Engineer: The target is a DUF2292 domain-containing protein from Pectinatus, and the binder is a nanobody.

Target sequence: MVNGKNAAALSKINSSAMKIIKKLLREVFHGEITLIVQNSCLIQVERNEKIRLADIAKYDQYAAKAALIDYAPVCRKIQQEFSDLEYGNIVVIIKSGRVVQVERTEKHRFQGFTGMDGEGI

Starting nanobody: EVQLVESGGGQVETGGSLRLSCQASGSTFSSYPMAWFRQRPGKEREFVATINSSGDKTTYGSSVKGRFTISRDNAKSTVYLQMNSLKPEDTAVYYCYAFNYLGESWGQGTQVTVSS

Where does the nanobody sit?

Analyst: On a patch of helix, loop and strand. Binder P33 and T50 rest against target L68, while binder F99 covers target K65, L68 and I69. Target K65 also takes a hydrogen bond from binder Y97 and a salt bridge from binder E104. Binder Y101 lies among target Y71, P73, V74 and V99, with a main-chain hydrogen bond to V99.

Numbering is sequential along each chain and follows no antibody scheme. All structures and binding effects here are computed predictions, not laboratory measurements.

Engineer: Each mutant is built on the incumbent, the best nanobody so far. What does Y101F/L102G do?

Analyst: It ranks worse, so the start stays. Both positions are in CDR3, where L102 only grazes target R98 and V99. The mutant cannot be placed reliably, so contacts cannot tell us whether the missing hydroxyl or the flexible glycine is responsible.

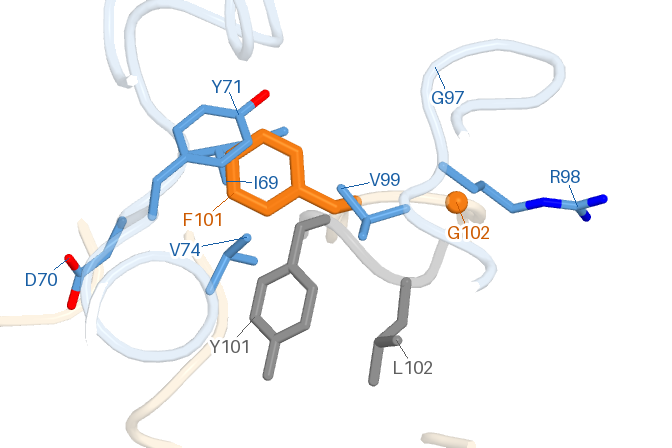
Y101F/L102G laid onto the earlier pose, with old side chains gray, new ones orange, and target residues including Y71, V74 and V99 blue. These views use one predicted model apiece and draw its polar contacts as dashes; the discussion ignores those that don't recur across predictions.

Engineer: And P33A/S53N?

Analyst: Predicted binding is greatly improved, and this becomes the incumbent. In CDR1, alanine keeps proline's contact with target L68. In CDR2, serine has no stable partner, whereas asparagine reaches target D70 and hydrogen bonds to it. That plausibly helps, though the two mutations are not separated.

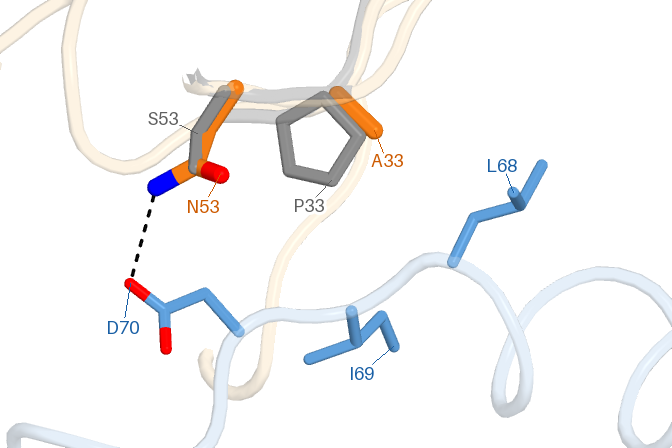
P33A/S53N beside target L68, I69 and D70.

Engineer: What about T50N/E104Q?

Analyst: It is disfavored by the calculation and dropped. Binder position 50 in CDR2 still meets target L68, but the CDR3 salt bridge to target K65 becomes a neutral hydrogen bond. Losing that charge pairing may be the cost.

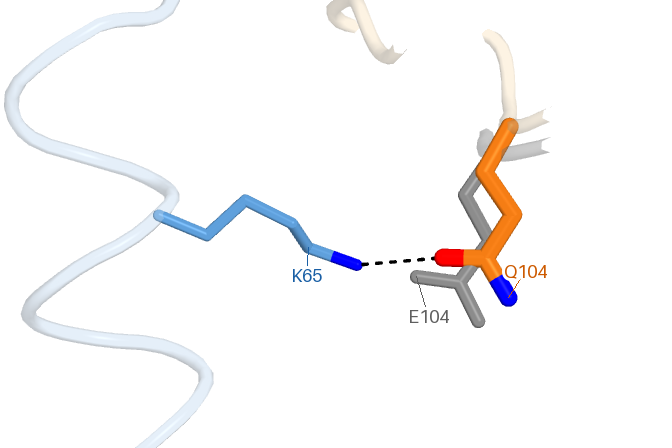
E104Q with target K65.

Engineer: How does A33F/N100Y fare?

Analyst: It ranks far worse, with no dependable pose. In the incumbent, binder A33 sits against target L68, and N100 in CDR3 brushes target I69. Large rings may not fit there, although either mutation could be at fault.

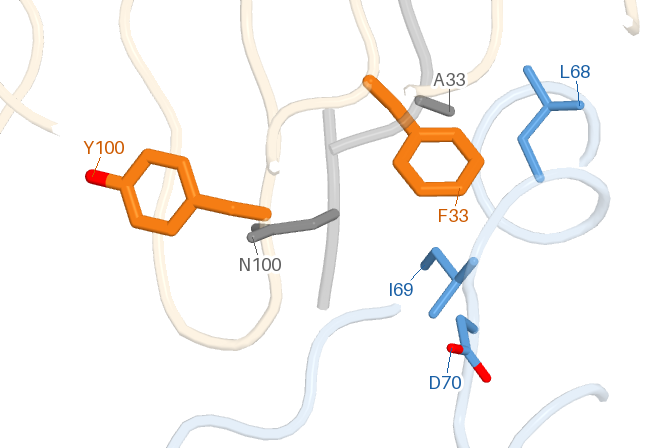
A33F/N100Y near target L68, I69 and D70.

Engineer: What happens with N53Y/L102R?

Analyst: It is computed to be favorable, and both mutations carry forward. Binder Y53 gives up asparagine's hydrogen bond to target D70, but lies against target I69 and D70 and bonds backbone to backbone with target L68. Binder R102 only skims target R98.

Elsewhere, binder S31 gains a main-chain hydrogen bond with target D70, binder N100 settles against target I69, and binder N52 replaces T50 against target L68. The gain may come from this broader reseating of the loops.

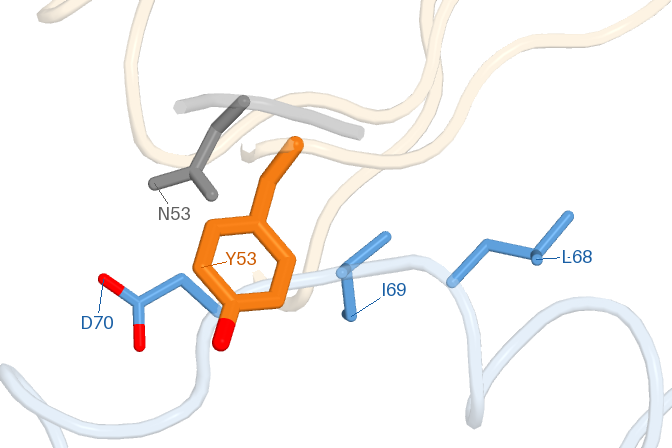
N53Y alongside target L68, I69 and D70.

Engineer: And N100D alone?

Analyst: It is superior by the score and becomes the incumbent. Both side chains contact target I69, while binder S31 now packs against target D70 and binder K57 leaves target L68. Aspartate adds negative charge with little change in shape, which might suit a site bearing K65 and R98, but no new salt bridge supports that inference.

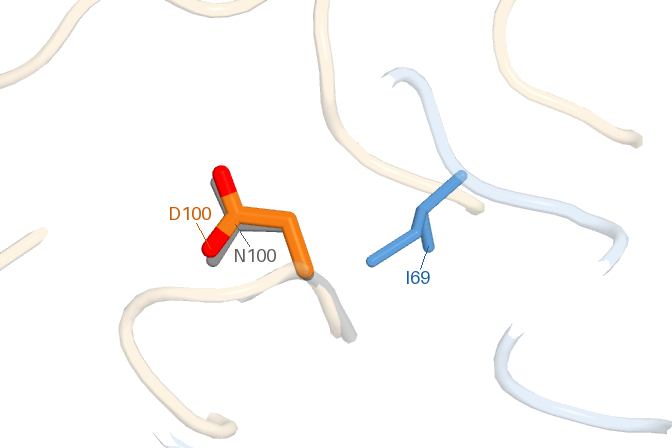
N100D with target I69.

Engineer: What does T50G/F99Y give?

Analyst: Predicted binding is reduced, so the incumbent stays. Binder position 50 remains marginal to target L68. In CDR3, Y99 keeps the ring's packing and adds a hydrogen bond to the backbone of target K65. However, binder S31 and Y53 lose their main-chain bonds to the target, which may outweigh that addition.

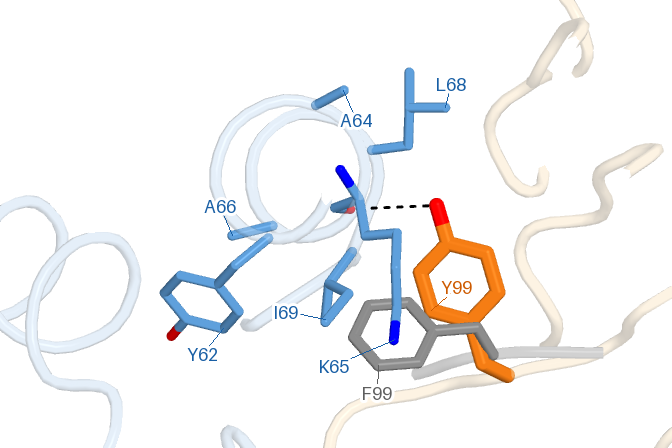
F99Y among target residues including K65, L68 and I69.

Engineer: How about S31K/Y101F?

Analyst: It is strongly disfavored by the calculation. Binder F101 keeps tyrosine's contacts, but K31 in CDR1 loses serine's packing and backbone bond with target D70. Binder Y53 also loses its bond to target L68, and binder D100 its contact with target I69. This points toward the long lysine, without isolating it.

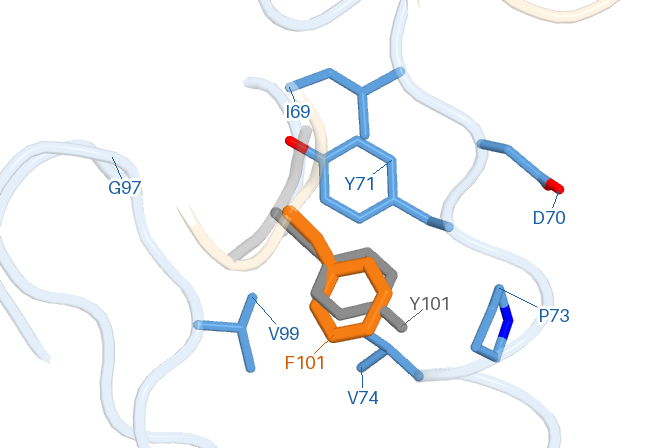
Y101F among target Y71, P73, V74 and V99.

Engineer: And N52S?

Analyst: Predicted binding is essentially unchanged, and the incumbent keeps N52. The smaller serine in CDR2 still contacts target L68, and binder K57 joins it, so the amide appears dispensable.

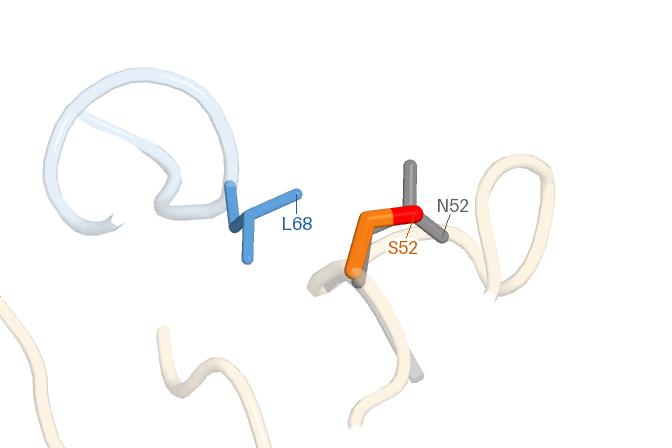
N52S beside target L68.

Engineer: What comes of Y53K/G103N?

Analyst: It is far inferior by the score. Binder K53 forms a salt bridge with target D70, but tyrosine's contact with target I69 and backbone bond to target L68 disappear. Binder S31 and A33 lose their contacts too. Position 103 in CDR3 stays at the fringe of target R98, though replacing glycine could strain the loop. An added charge pair does not guarantee a gain.

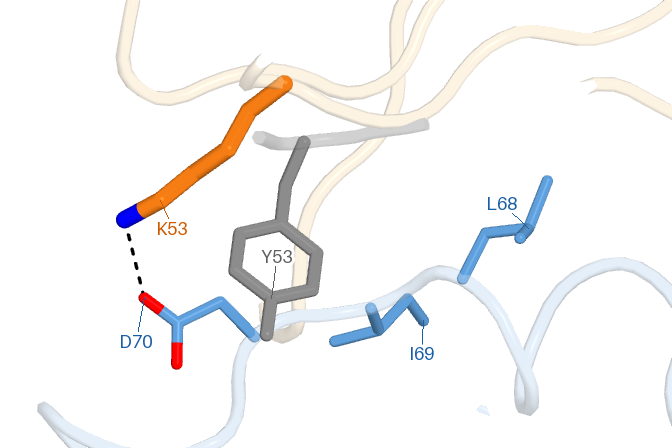
Y53K near target L68, I69 and D70.

Engineer: What about N52W/F99D?

Analyst: It is computed to be highly unfavorable and has no trustworthy pose. Tryptophan may crowd target L68, where binder N52 fits. Aspartate removes the ring covering target K65 and I69, and could bury a charge beside the isoleucine. Either might account for the loss.

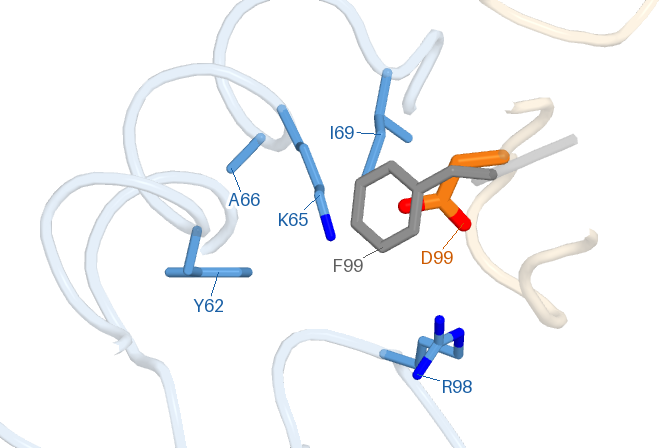
F99D with target residues including K65 and I69.

Engineer: And T50G/Y97D?

Analyst: It ranks better and takes over as the incumbent. In CDR3, D97 replaces tyrosine's hydrogen bond to target K65 with a salt bridge, while binder G50 hardly reaches target L68. Binder framework residues F37 and F47 now meet target K65 and A64 respectively, although binder S31 and Y53 lose their backbone bonds. Charge pairing and room for the framework to approach are both plausible reasons, and neither mutation earns sole credit.

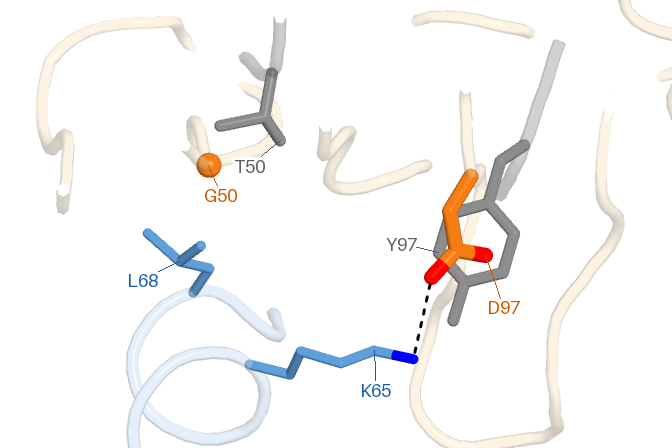
T50G/Y97D with target K65 and L68.

Engineer: How does Y53N/F99Y compare?

Analyst: It ranks about level and is not kept. Binder N53 has only a glancing contact with target D70, where tyrosine packs, while binder Y99 bonds to the backbone of target K65 but leaves target L68. These effects may cancel, or each may be small.

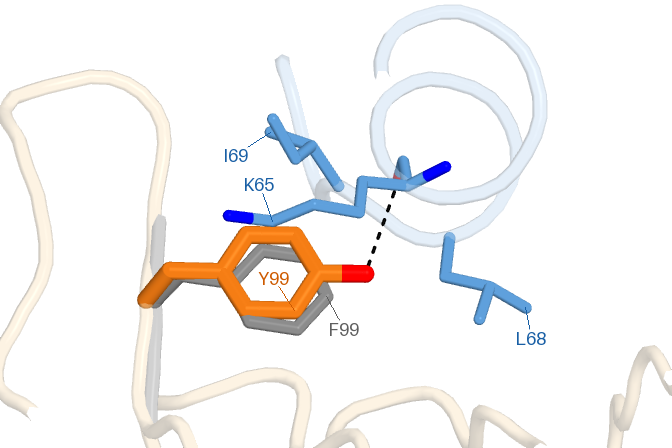
F99Y beside target K65, L68 and I69.

Engineer: What does I51A do?

Analyst: It is computed to be roughly neutral, so the incumbent stands. This CDR2 position scarcely touches target L68 with either side chain, consistent with a minor role at the interface.

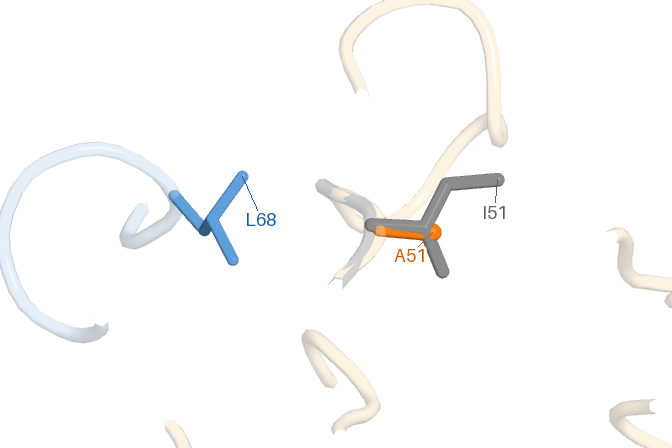
I51A near target L68.

Engineer: And F99L/Y101K?

Analyst: Predicted binding is sharply reduced, and no reliable pose emerges. The pair removes the binder rings lying over target K65, L68 and I69 and over target Y71, P73, V74 and V99. Lost aromatic packing is a reasonable guess, but the blame cannot be divided.

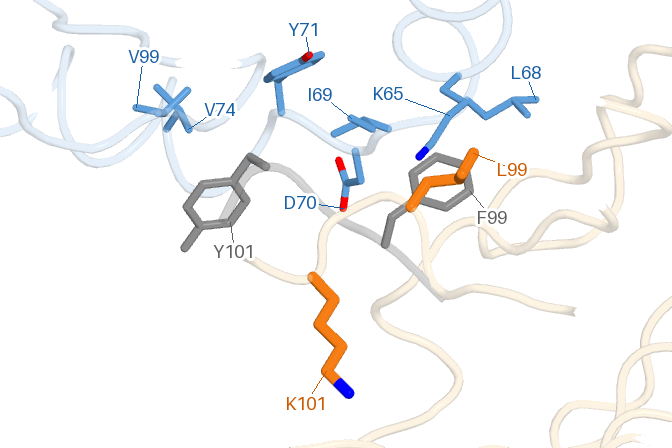
F99L/Y101K laid onto the earlier pose, with target K65, L68, I69, Y71, V74 and V99.

Engineer: What about Y101K by itself?

Analyst: It ranks far worse. Binder K101 keeps the main-chain bond with target V99 and hydrogen bonds to the backbones of target L25 and G97. It touches target I69, Y71, V74 and V99 but loses P73. This largely nonpolar patch apparently prefers a broad ring to a flexible, charged chain.

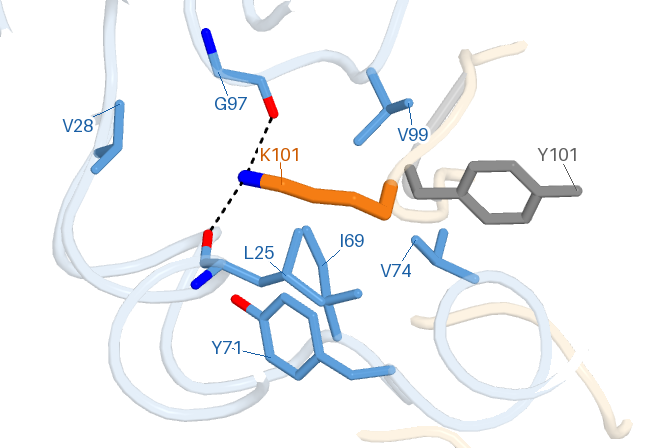
Y101K among target L25, I69, Y71, V74, G97 and V99.

Engineer: How does N52S/Y101F fare?

Analyst: It is about equal by the score and is not adopted. Binder S52 still meets target L68, and binder F101 reproduces tyrosine's contacts. The hydroxyl seems unnecessary here. That casts suspicion on L102G and S31K in the earlier Y101F mutants, though those have different backgrounds.

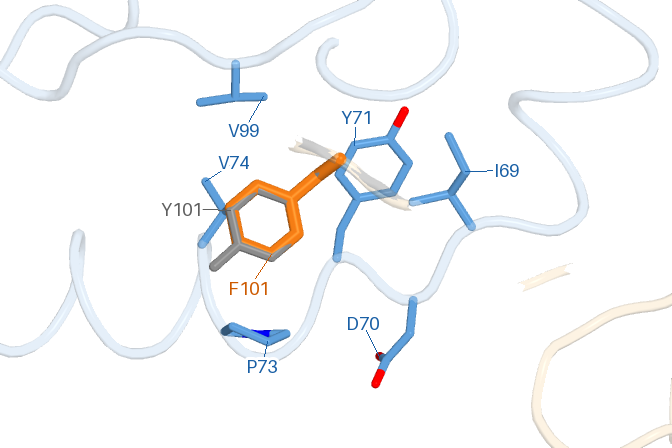
Y101F with target Y71, P73, V74 and V99.

Engineer: And Y53F/D97Q?

Analyst: Predicted binding is about unchanged, so the incumbent remains. Binder F53 rests on target D70 as tyrosine does, binder Q97 trades the salt bridge with target K65 for a hydrogen bond, and binder T59 gains contact with target L68. The charge at binder position 97 therefore looks optional in this combination.

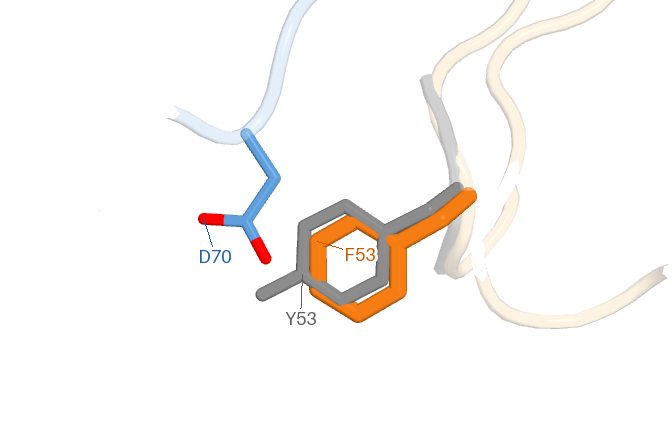
Y53F beside target D70.

Engineer: Which design is best overall?

Analyst: The incumbent established by T50G/Y97D. It carries P33A/T50G/S53Y/Y97D/N100D/L102R, ranks far better than the start, and has a confidently predicted interface.

Final nanobody: EVQLVESGGGQVETGGSLRLSCQASGSTFSSYAMAWFRQRPGKEREFVAGINYSGDKTTYGSSVKGRFTISRDNAKSTVYLQMNSLKPEDTAVYYCDAFDYRGESWGQGTQVTVSS

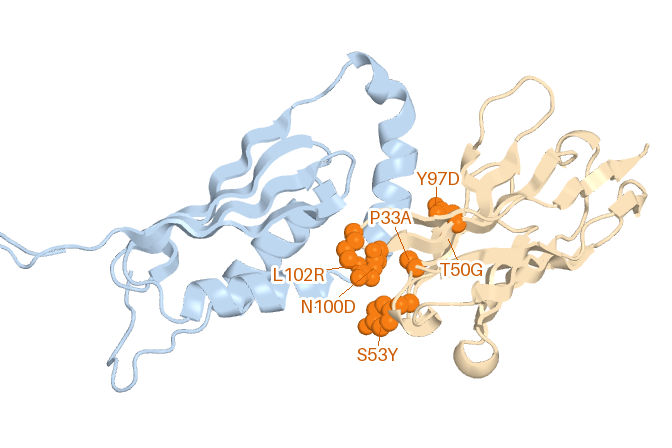
The whole final complex, with the target pale blue, the binder pale orange, and side chains that differ from the start as orange spheres.

Engineer: What does this target want from a binder?

Analyst: The predictions favor an aromatic ring, tyrosine or phenylalanine, at binder position 101 against target Y71, P73, V74 and V99. They favor keeping another at binder position 99 over target K65 and I69, where tyrosine shows no advantage over phenylalanine.

Around target K65, they favor binder E104 and a polar partner at position 97, aspartate or glutamine. In the best design, which also has G50, binder F37 covers target Q61 and K65, and binder F47 covers target A64.

Target L68 is served by compact binder residues, A33 and either N52 or S52. A ring at binder position 53 suits target D70, though asparagine can be tolerated. Aspartate is preferred to asparagine at binder position 100, the only gain traced to a single mutation.

The predictions argue most directly against lysine at binder position 101. Paired mutations also suggest avoiding lysine at binder positions 31 and 53, bulky rings at 33, 52 and 100, loss of the ring at 99 or the charge at 104, and adding glycine at 102 or removing it at 103. Extra polar contacts are not reliably favored when existing packing or backbone bonds are lost with them.